# Mutating a nanobody against an EVE domain protein

The target, an EVE domain-containing protein from Bacteroidota: MNRWLIKSDPEEYGWELMQKDKTTLWTGVRNYQARNNLRLMKKGDELLFYHSNIDMAIVGLCKLNKEAQPDPTATEGDWSCVEIKAIRSLAKPVTLSQIKAHEDLQQFGLVRNARLSVMPVSEKEWQAISDMAGE

The starting nanobody, numbered sequentially rather than by an antibody scheme: QVQLVESGGGLVQPGGSLRLSCVASGFTVSLANINWFRQAPGKEREFVAGVRFYGSSIYYADSVKGRFTVSRDDAKNTVYLQMNSLKPEDTGVYYCKRFLFDDDNSLWGQGTQVTVSS

In silico complex, binder last:
């Protein structure tokens, strides 16, 4: 089982809407590295839902429901999407400031690669984030 | 080349109605997630309503529920925002945006002014 982080702008598709939908197709990824990360996901993998821009915090837990398939929003190019299922809110949100200050998270993609919207989360990184979330 | 163009704004009295259009070029609107935003002078842009291709879901901000309706005309590659029972608080520039989960590929229209005033 692998673990991931996915970003969404809460002004457009925040955690409340994700919970209301229960599942959604994660379309519109147009970065090659993010696309390749989607293609590595397996059903049952866990995903952290991160609010970008304004809230800048990890707020929810999802699971991968359907593995990579062609992205129907693409008019050209070889692009992929996955289906995500909302599982639960974190006990406490984990802010970007907390993550940047954490010694064990200095190499985490959220700190090192601000432009990447889909990234892996290592076992050590997952544990650090879970501890900060009070879980 | 991809593009969104809004139209239909104007001056209207409180209680009146307007219908905004968002015309898409370079992609098929029925296969896209399209959101409406508005921005009042001196304020941040705020979400108004959206339509998602997947699951055919339509969402409204609490401030506009029951007054605004989103619809789509696939033959014209256009999304509409029907605004009824307009209030002065609805005044602002209205934008449509193609929503993508990868922010680097966001596409905004140029906006259309809506003014609700006596």
């Amino acid at each position: 089982m692998n673990r991931w982080l996915i970003k969404s702008d809460p002004e457009e598709y925040g955690w409340e809407l994700m919970q209301k939908d229960k599942t959604t197709l994660w379309t519109g990824v147009r970065n090659y590295q993010a696309r390749n990360n989607l293609r590595l996901m397996k059903k049952g993998d866990e995903l952290l839902f991160y609010h970008s821009n304004i809230d800048m915090a990890i707020v929810g837990l999802c699971k991968l429901n359907k593995e990579a398939q062609p992205d129907p929003t693409a008019t050209e190019g070889d692009w992929s999407c996955v289906e995500i299922k909302a599982i639960r809110s974190l006990a406490k949100p984990v802010t970007l400031s907390q993550i940047k200050a954490h010694e064990d998270l200095q190499q985490f993609g959220l700190v090192r690669n601000a432009r990447l919207s889909v990234m892996p989360v290592s076992e050590k990184e997952w544990q650090a984030i879970s501890d900060m979330a009070g879980e | 080349q991809v593009q969104l163009v809004e139209s239909g704004g104007g001056l209207v009295q409180p209680g009146g109605s307007l219908r905004l259009s968002c015309v898409a070029s370079g992609f098929t609107v029925s296969l896209a997630n399209i959101n409406w935003f508005r921005q009042a002078p001196g304020k941040e842009r705020e979400f108004v309503a959206g339509v998602r291709f997947y699951g055919s879901s339509i969402y409204y901000a609490d401030s506009v529920k029951g007054r605004f309706t989103v619809s789509r005309d696939d033959a014209k590659n256009t999304v509409y925002l029907q605004m009824n029972s307009l209030k002065p608080e609805d005044t602002g520039v209205y934008y449509c945006k193609r929503f993508l989960f990868d922010d680097d590929n966001s596409l905004w229209g140029q906006g259309t002014q809506v003014t609700v005033s006596s």

The site centres on a target strand and the loop after it, T23 to N31, with E12, Y13, D21 and the P72 loop nearby. The binder's F101 lies against target S8, Y13, W26 and T27, while its N35, F37, K97 and F99 gather around E12. From CDR2, F53 and Y54 cover target L25, and Y59 reaches the helix bearing L17, K20 and D21.

All structures and outcomes here are model predictions, not experimental results. Each design is built on the best so far, the baseline.

## Design 1: R52E + Y54E + D104Y

From what the model says, these mutations likely diminish binding severely. Binder R52 had rested on target Y13, Y54 had hydrogen-bonded to target E83, and D104 had no steady partner. The variant cannot be placed reliably, but two new carboxylates near an acidic surface are a plausible problem.

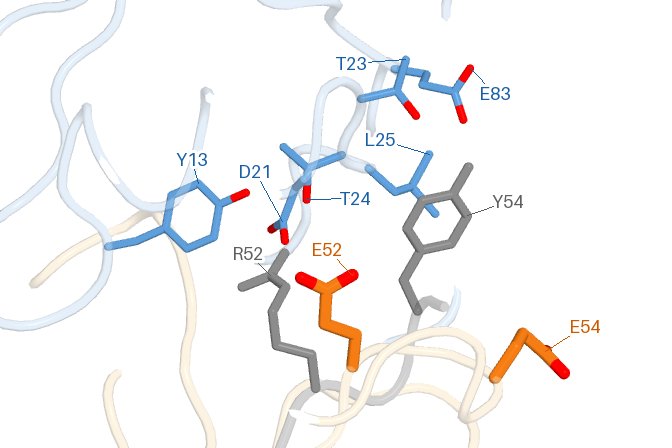
R52E + Y54E near target Y13, D21 and E83, with old side chains gray, new ones orange and target residues blue. Only one of the repeated predictions is pictured each time, with dashes for its possible hydrogen bonds; only those that persist from model to model count as bonds in the text.

## Design 2: N35R + D103L

If this pair is engineered in, the target is predicted to find the binder a far looser partner. No dependable pose emerges. Leucine removes a charge that sat near target D9, which looks harmless; arginine may be too long for the spot where binder N35 hydrogen-bonds to target E12.

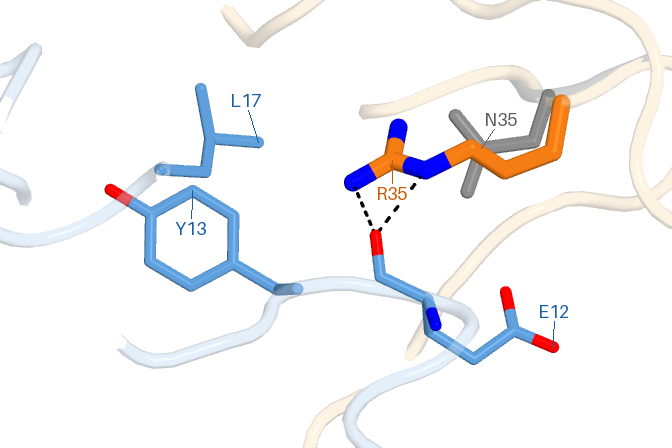
N35R beside target E12, Y13 and L17.

## Design 3: K97H + F99I

With these in place, the binder falls far below the baseline in predicted binding. H97 still touches target E12 but loses the lysine's salt bridge, and I99 keeps target Y13 while letting go of E12. Binder N35 also loses its bond to that glutamate. New contacts, including one from binder S106 to E12, apparently cannot compensate.

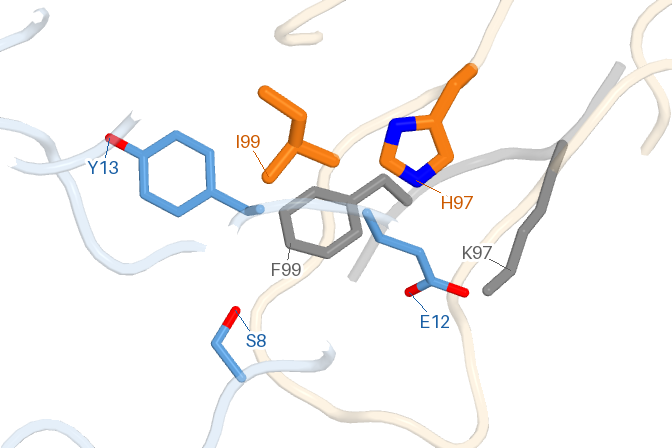
K97H + F99I with target S8, E12 and Y13.

## Design 4: L31S + R52E + N105W

The model suggests that this set weakens binding. S31 gains a hydrogen bond to the backbone of target P72, and W105 lies against target R30 as the asparagine did. E52 leaves target Y13 and bonds to T24, bringing its charge close to D21. That repulsion is a likely cost, though it is not tested alone.

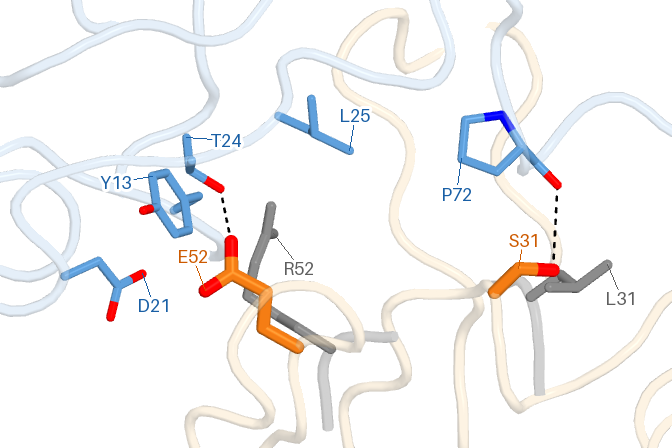
L31S + R52E among target Y13, D21, T24 and P72.

## Design 5: L100Y + D102Y

A binder carrying both tyrosines is expected to be a much looser partner. The rings do find contacts: Y100 with target G28 and T73, Y102 with K7, S117 and the A114 backbone. Between them, however, binder F101 loses its packing against target S8 and T27 and its backbone bond to T27. Bulky neighbours seem to pull it out of register.

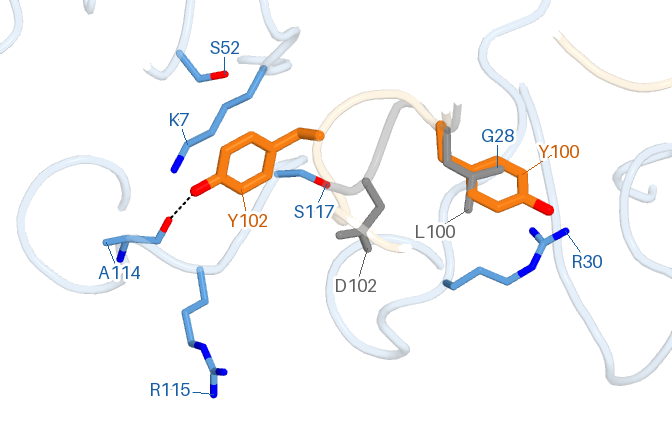
L100Y + D102Y with target K7, G28, A114 and S117.

## Design 6: L31N + Y59F + F101N

So mutated, the binder is predicted to underperform the baseline badly. Binder N31 bonds to the backbone of target P72, but F59, lacking a hydroxyl, loses the bond to D21 and retains only L17. N101 holds target W26 and the T27 backbone while giving up S8 and Y13, presumably because a small amide cannot fill the ring's space.

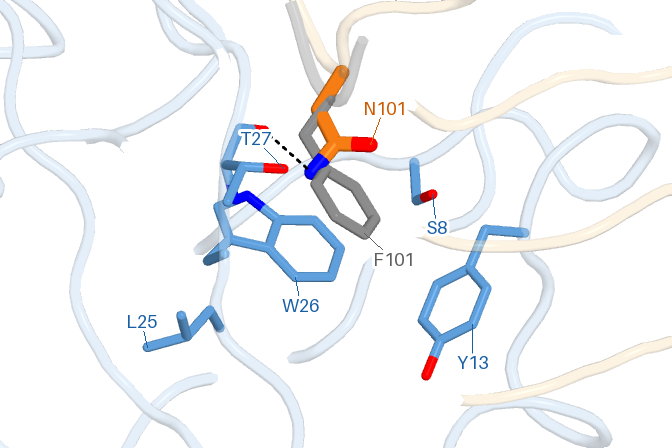
F101N against target S8, Y13, W26 and T27.

## Design 7: R52S + F99H + F101N

By the model's account, these changes likely cut binding sharply. H99 preserves the packing against target E12 and Y13 and adds a hydrogen bond to E12. Both S52 and N101, though, lose Y13. Uncovering that tyrosine may cost more than the new polar contacts return.

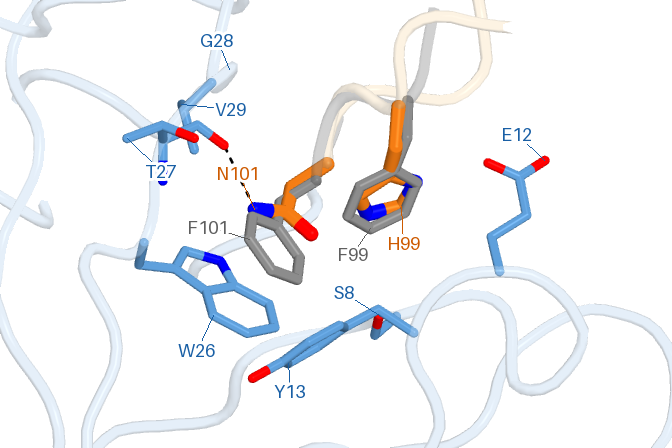
F99H + F101N around target E12, Y13 and W26.

## Design 8: Y54F + Y59D + L100S

If these are introduced, the target is expected to find a looser partner. D59 forms a salt bridge with target K20, and S100 bonds to the backbone of target G28. But the broad packing of binder Y59 is gone, and F54 has no steady contact, suggesting that the hydroxyl's bond to target E83 helps seat that ring.

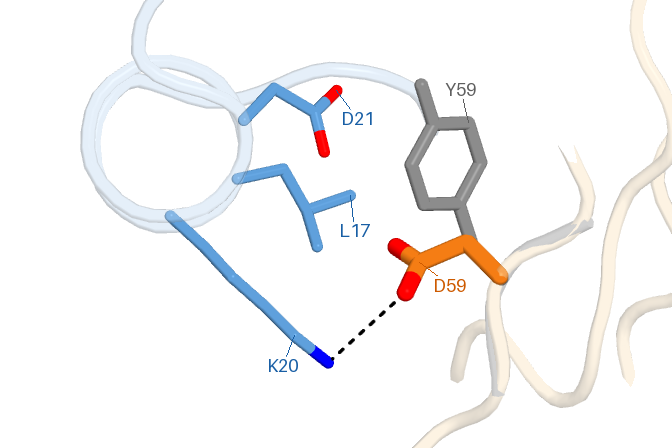
Y59D by target L17, K20 and D21, with the old binder laid onto the new pose.

## Design 9: N35R + F53Y + D102H

With this trio, predicted binding drops far below the baseline. All three original residues were engaged: N35 with target E12, F53 with the patch around L25 and P72, and D102 with V29 and the N31 backbone. The new pose is too uncertain to show which change matters.

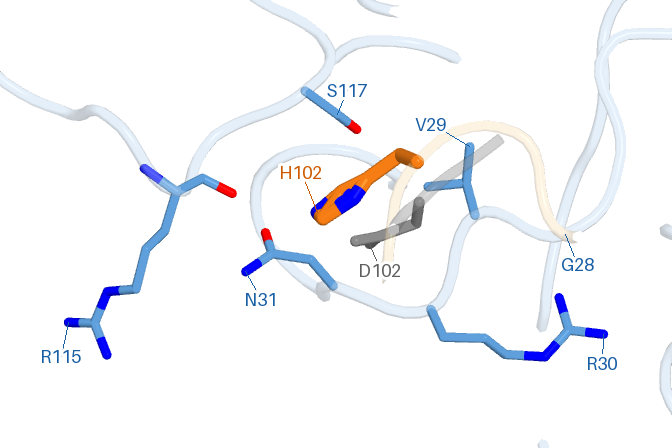
D102H near target V29, R30, N31 and S117.

## Design 10: L31V + S57R

From what the model says, this pair likely enhances binding. Binder S57 only grazed target D21; arginine lies along it, forms a salt bridge and hydrogen-bonds to the backbone of D21 and T23. V31 settles against target P72. A long cation suits this acidic spot and is the more obvious explanation, but the mutations are not separated. Both enter the baseline.

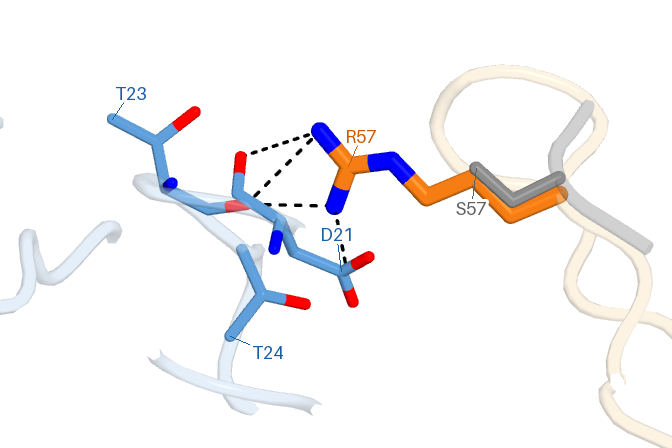
S57R with target D21, T23 and T24.

## Design 11: L100D + D103P + N105G

Engineering these in is predicted to leave the target with an essentially unchanged partner. D100 touches target G28 as leucine did, P103 just brushes target S117, and binder position 105 has no steady contact either way. Binder D102 loses a backbone bond to G28. None of the mutations is kept at this step.

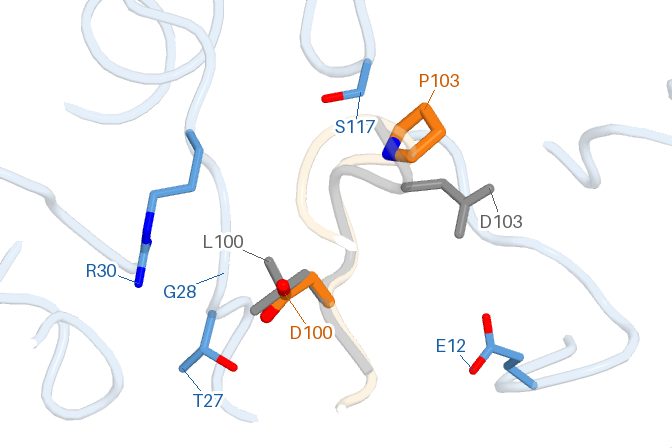
L100D + D103P near target G28, R30 and S117.

## Design 12: G55R + L100D + D103P

With these in place, the binder is predicted to outperform the baseline. R55 hydrogen-bonds to target T23, which binder Y54 releases, while D100 and P103 behave as in the previous design. The comparison points to the arginine's reach, although this design also retains binder N105. All three mutations are carried forward.

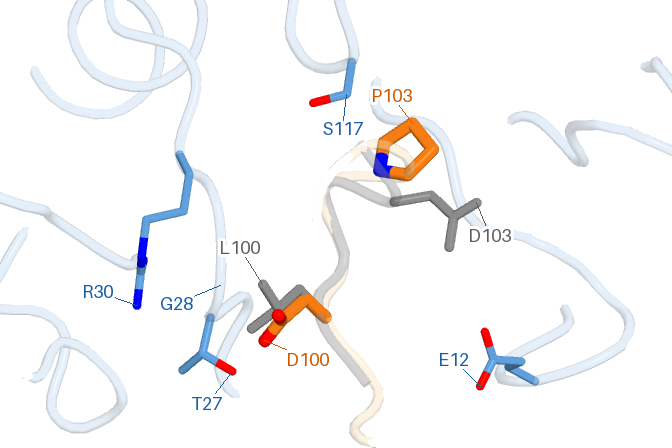
L100D + D103P alongside target T27, G28 and S117.

## Design 13: F27L + F53L

The model indicates that these leucines likely have little effect on binding. Binder position 27 remains at the fringe, near target T75. L53 keeps target P72 but loses L25, T27 and T73, while binder Y54 gains contacts with T23 and E83, perhaps making up the difference. The baseline stands.

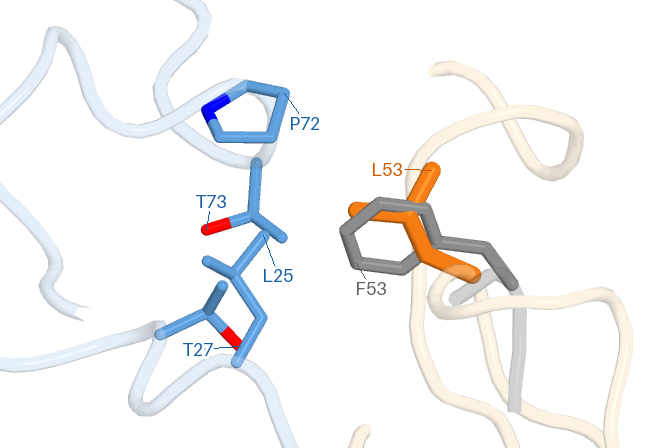
F53L among target L25, T27, P72 and T73.

## Design 14: Y59I + F99D

Given this pair, the binder is expected to become a far looser partner. There is no trustworthy pose to inspect. Isoleucine cannot reproduce the tyrosine's hydrogen bond to target D21, and aspartate would put a negative charge beside target E12, where a ring used to pack.

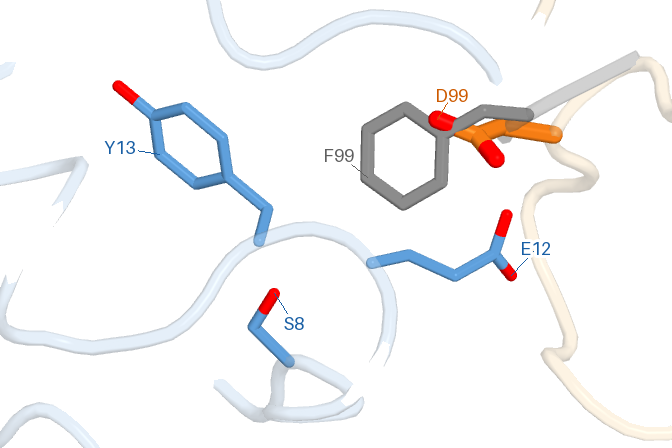
F99D by target S8, E12 and Y13, with the variant laid onto the earlier design's pose.

## Design 15: N35R + F101P

Carrying these, the binder trails the baseline by a wide predicted margin. R35 still finds target E12, through its backbone. P101 touches only target G28, abandoning the phenylalanine's whole seat. Proline also lacks an amide hydrogen, which may explain the lost backbone pairing with target T27.

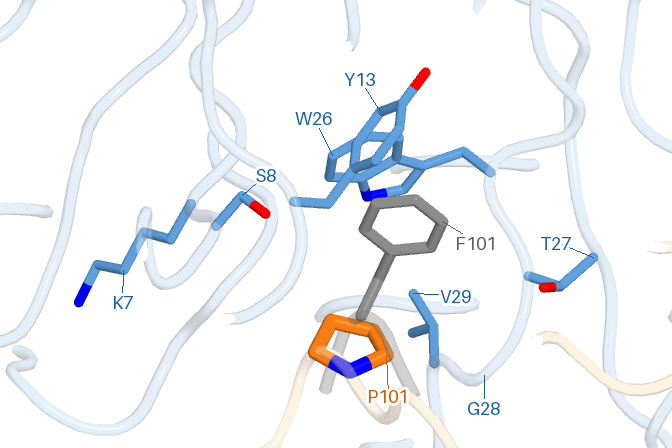
F101P with target Y13, W26, T27 and G28.

## Design 16: F53I + R55S + F101V

According to the model, this combination likely diminishes binding greatly. I53 has no stable contact, and S55 loses the arginine's bond to target T23. V101 touches target W26, G28 and V29 but misses S8, Y13 and the T27 backbone. Hydrophobicity alone may be insufficient there, though the other losses confound the reading.

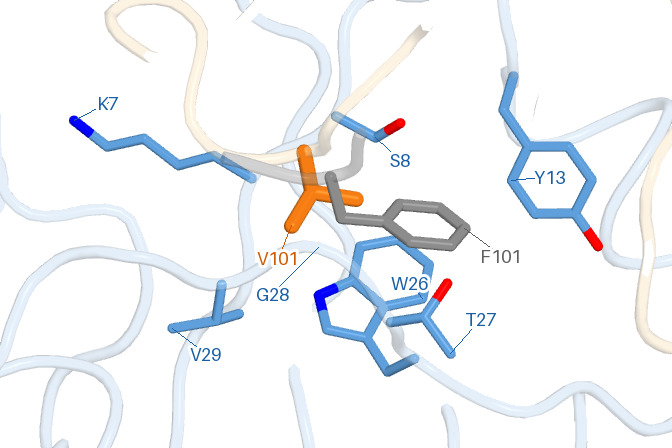
F101V amid target S8, Y13, W26, G28 and V29.

## Design 17: I58T + D104L + N105G

If these are built in, the target is predicted to find a tighter partner. L104 gives up the salt bridge that aspartate makes with target R115 in the baseline and lies against target R30, which G105 vacates. Binder D102 rearranges its hydrogen bonds, pairing backbone to backbone with target G28 and R30 and also bonding to S117. Glycine's flexibility may let the loop settle; T58 makes no steady contact. All three join the baseline.

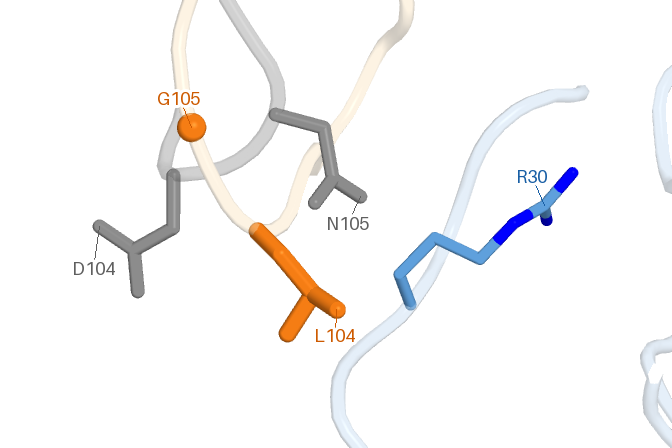
D104L + N105G at target R30, with the old binder laid onto the new pose.

## Design 18: V31N + T58I + D100S

With these changes, the binder underperforms the baseline in modelled binding. Binder N31 only skims target P72, and I58 stays out of steady contact. S100 gains a hydrogen bond to the backbone of target G28, but binder D102 loses its backbone pairing with G28 and R30, plausibly a poor exchange. The mutations are dropped.

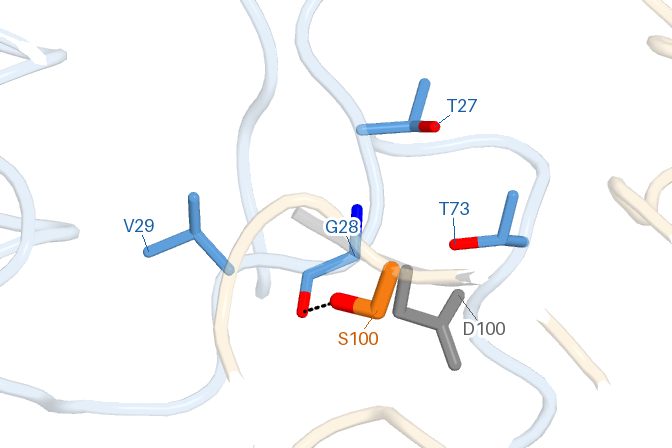
D100S near target T27, G28 and V29.

## The resulting nanobody

The best overall is design 17, predicted to bind far better than the start. It carries L31V + G55R + S57R + I58T + L100D + D103P + D104L + N105G.

Its sequence: QVQLVESGGGLVQPGGSLRLSCVASGFTVSVANINWFRQAPGKEREFVAGVRFYRSRTYYADSVKGRFTVSRDDAKNTVYLQMNSLKPEDTGVYYCKRFDFDPLGSLWGQGTQVTVSS

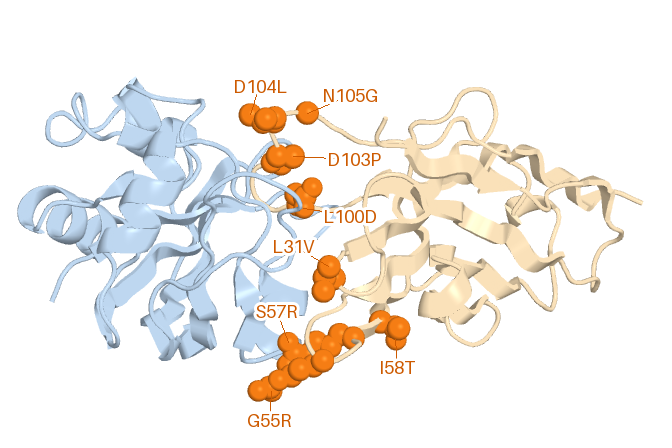
The final complex, target pale blue and binder pale orange, with side chains that differ from the start as orange spheres.

## What this target wants

The predictions favor an aromatic core in CDR3: F101 against target S8, Y13 and W26, its backbone paired with T27, and F99 over E12 and Y13. Binder N35 and K97 supply the hydrogen bond and positive charge for E12. Every design replacing one of these four fares far worse, though always alongside other mutations.

In CDR2, they favor tyrosines at 54 and 59, bonding to target E83 and D21, and arginines at 55 and 57, near target D21 and T23. Binder F53 and V31 provide hydrophobic cover for target P72, and leucine appears tolerable at 53.

Later in CDR3, the preferred arrangement has D102 running along the target backbone from G28 to R30, with L104 against R30 and glycine following. Binder position 100 accepts leucine or aspartate, and 103 accepts proline.

The models argue against new acidic side chains near target E12, D21 or E83, arginine at binder position 35, and bulky rings on both sides of F101. They also discourage trading broad aromatic packing for an isolated polar contact.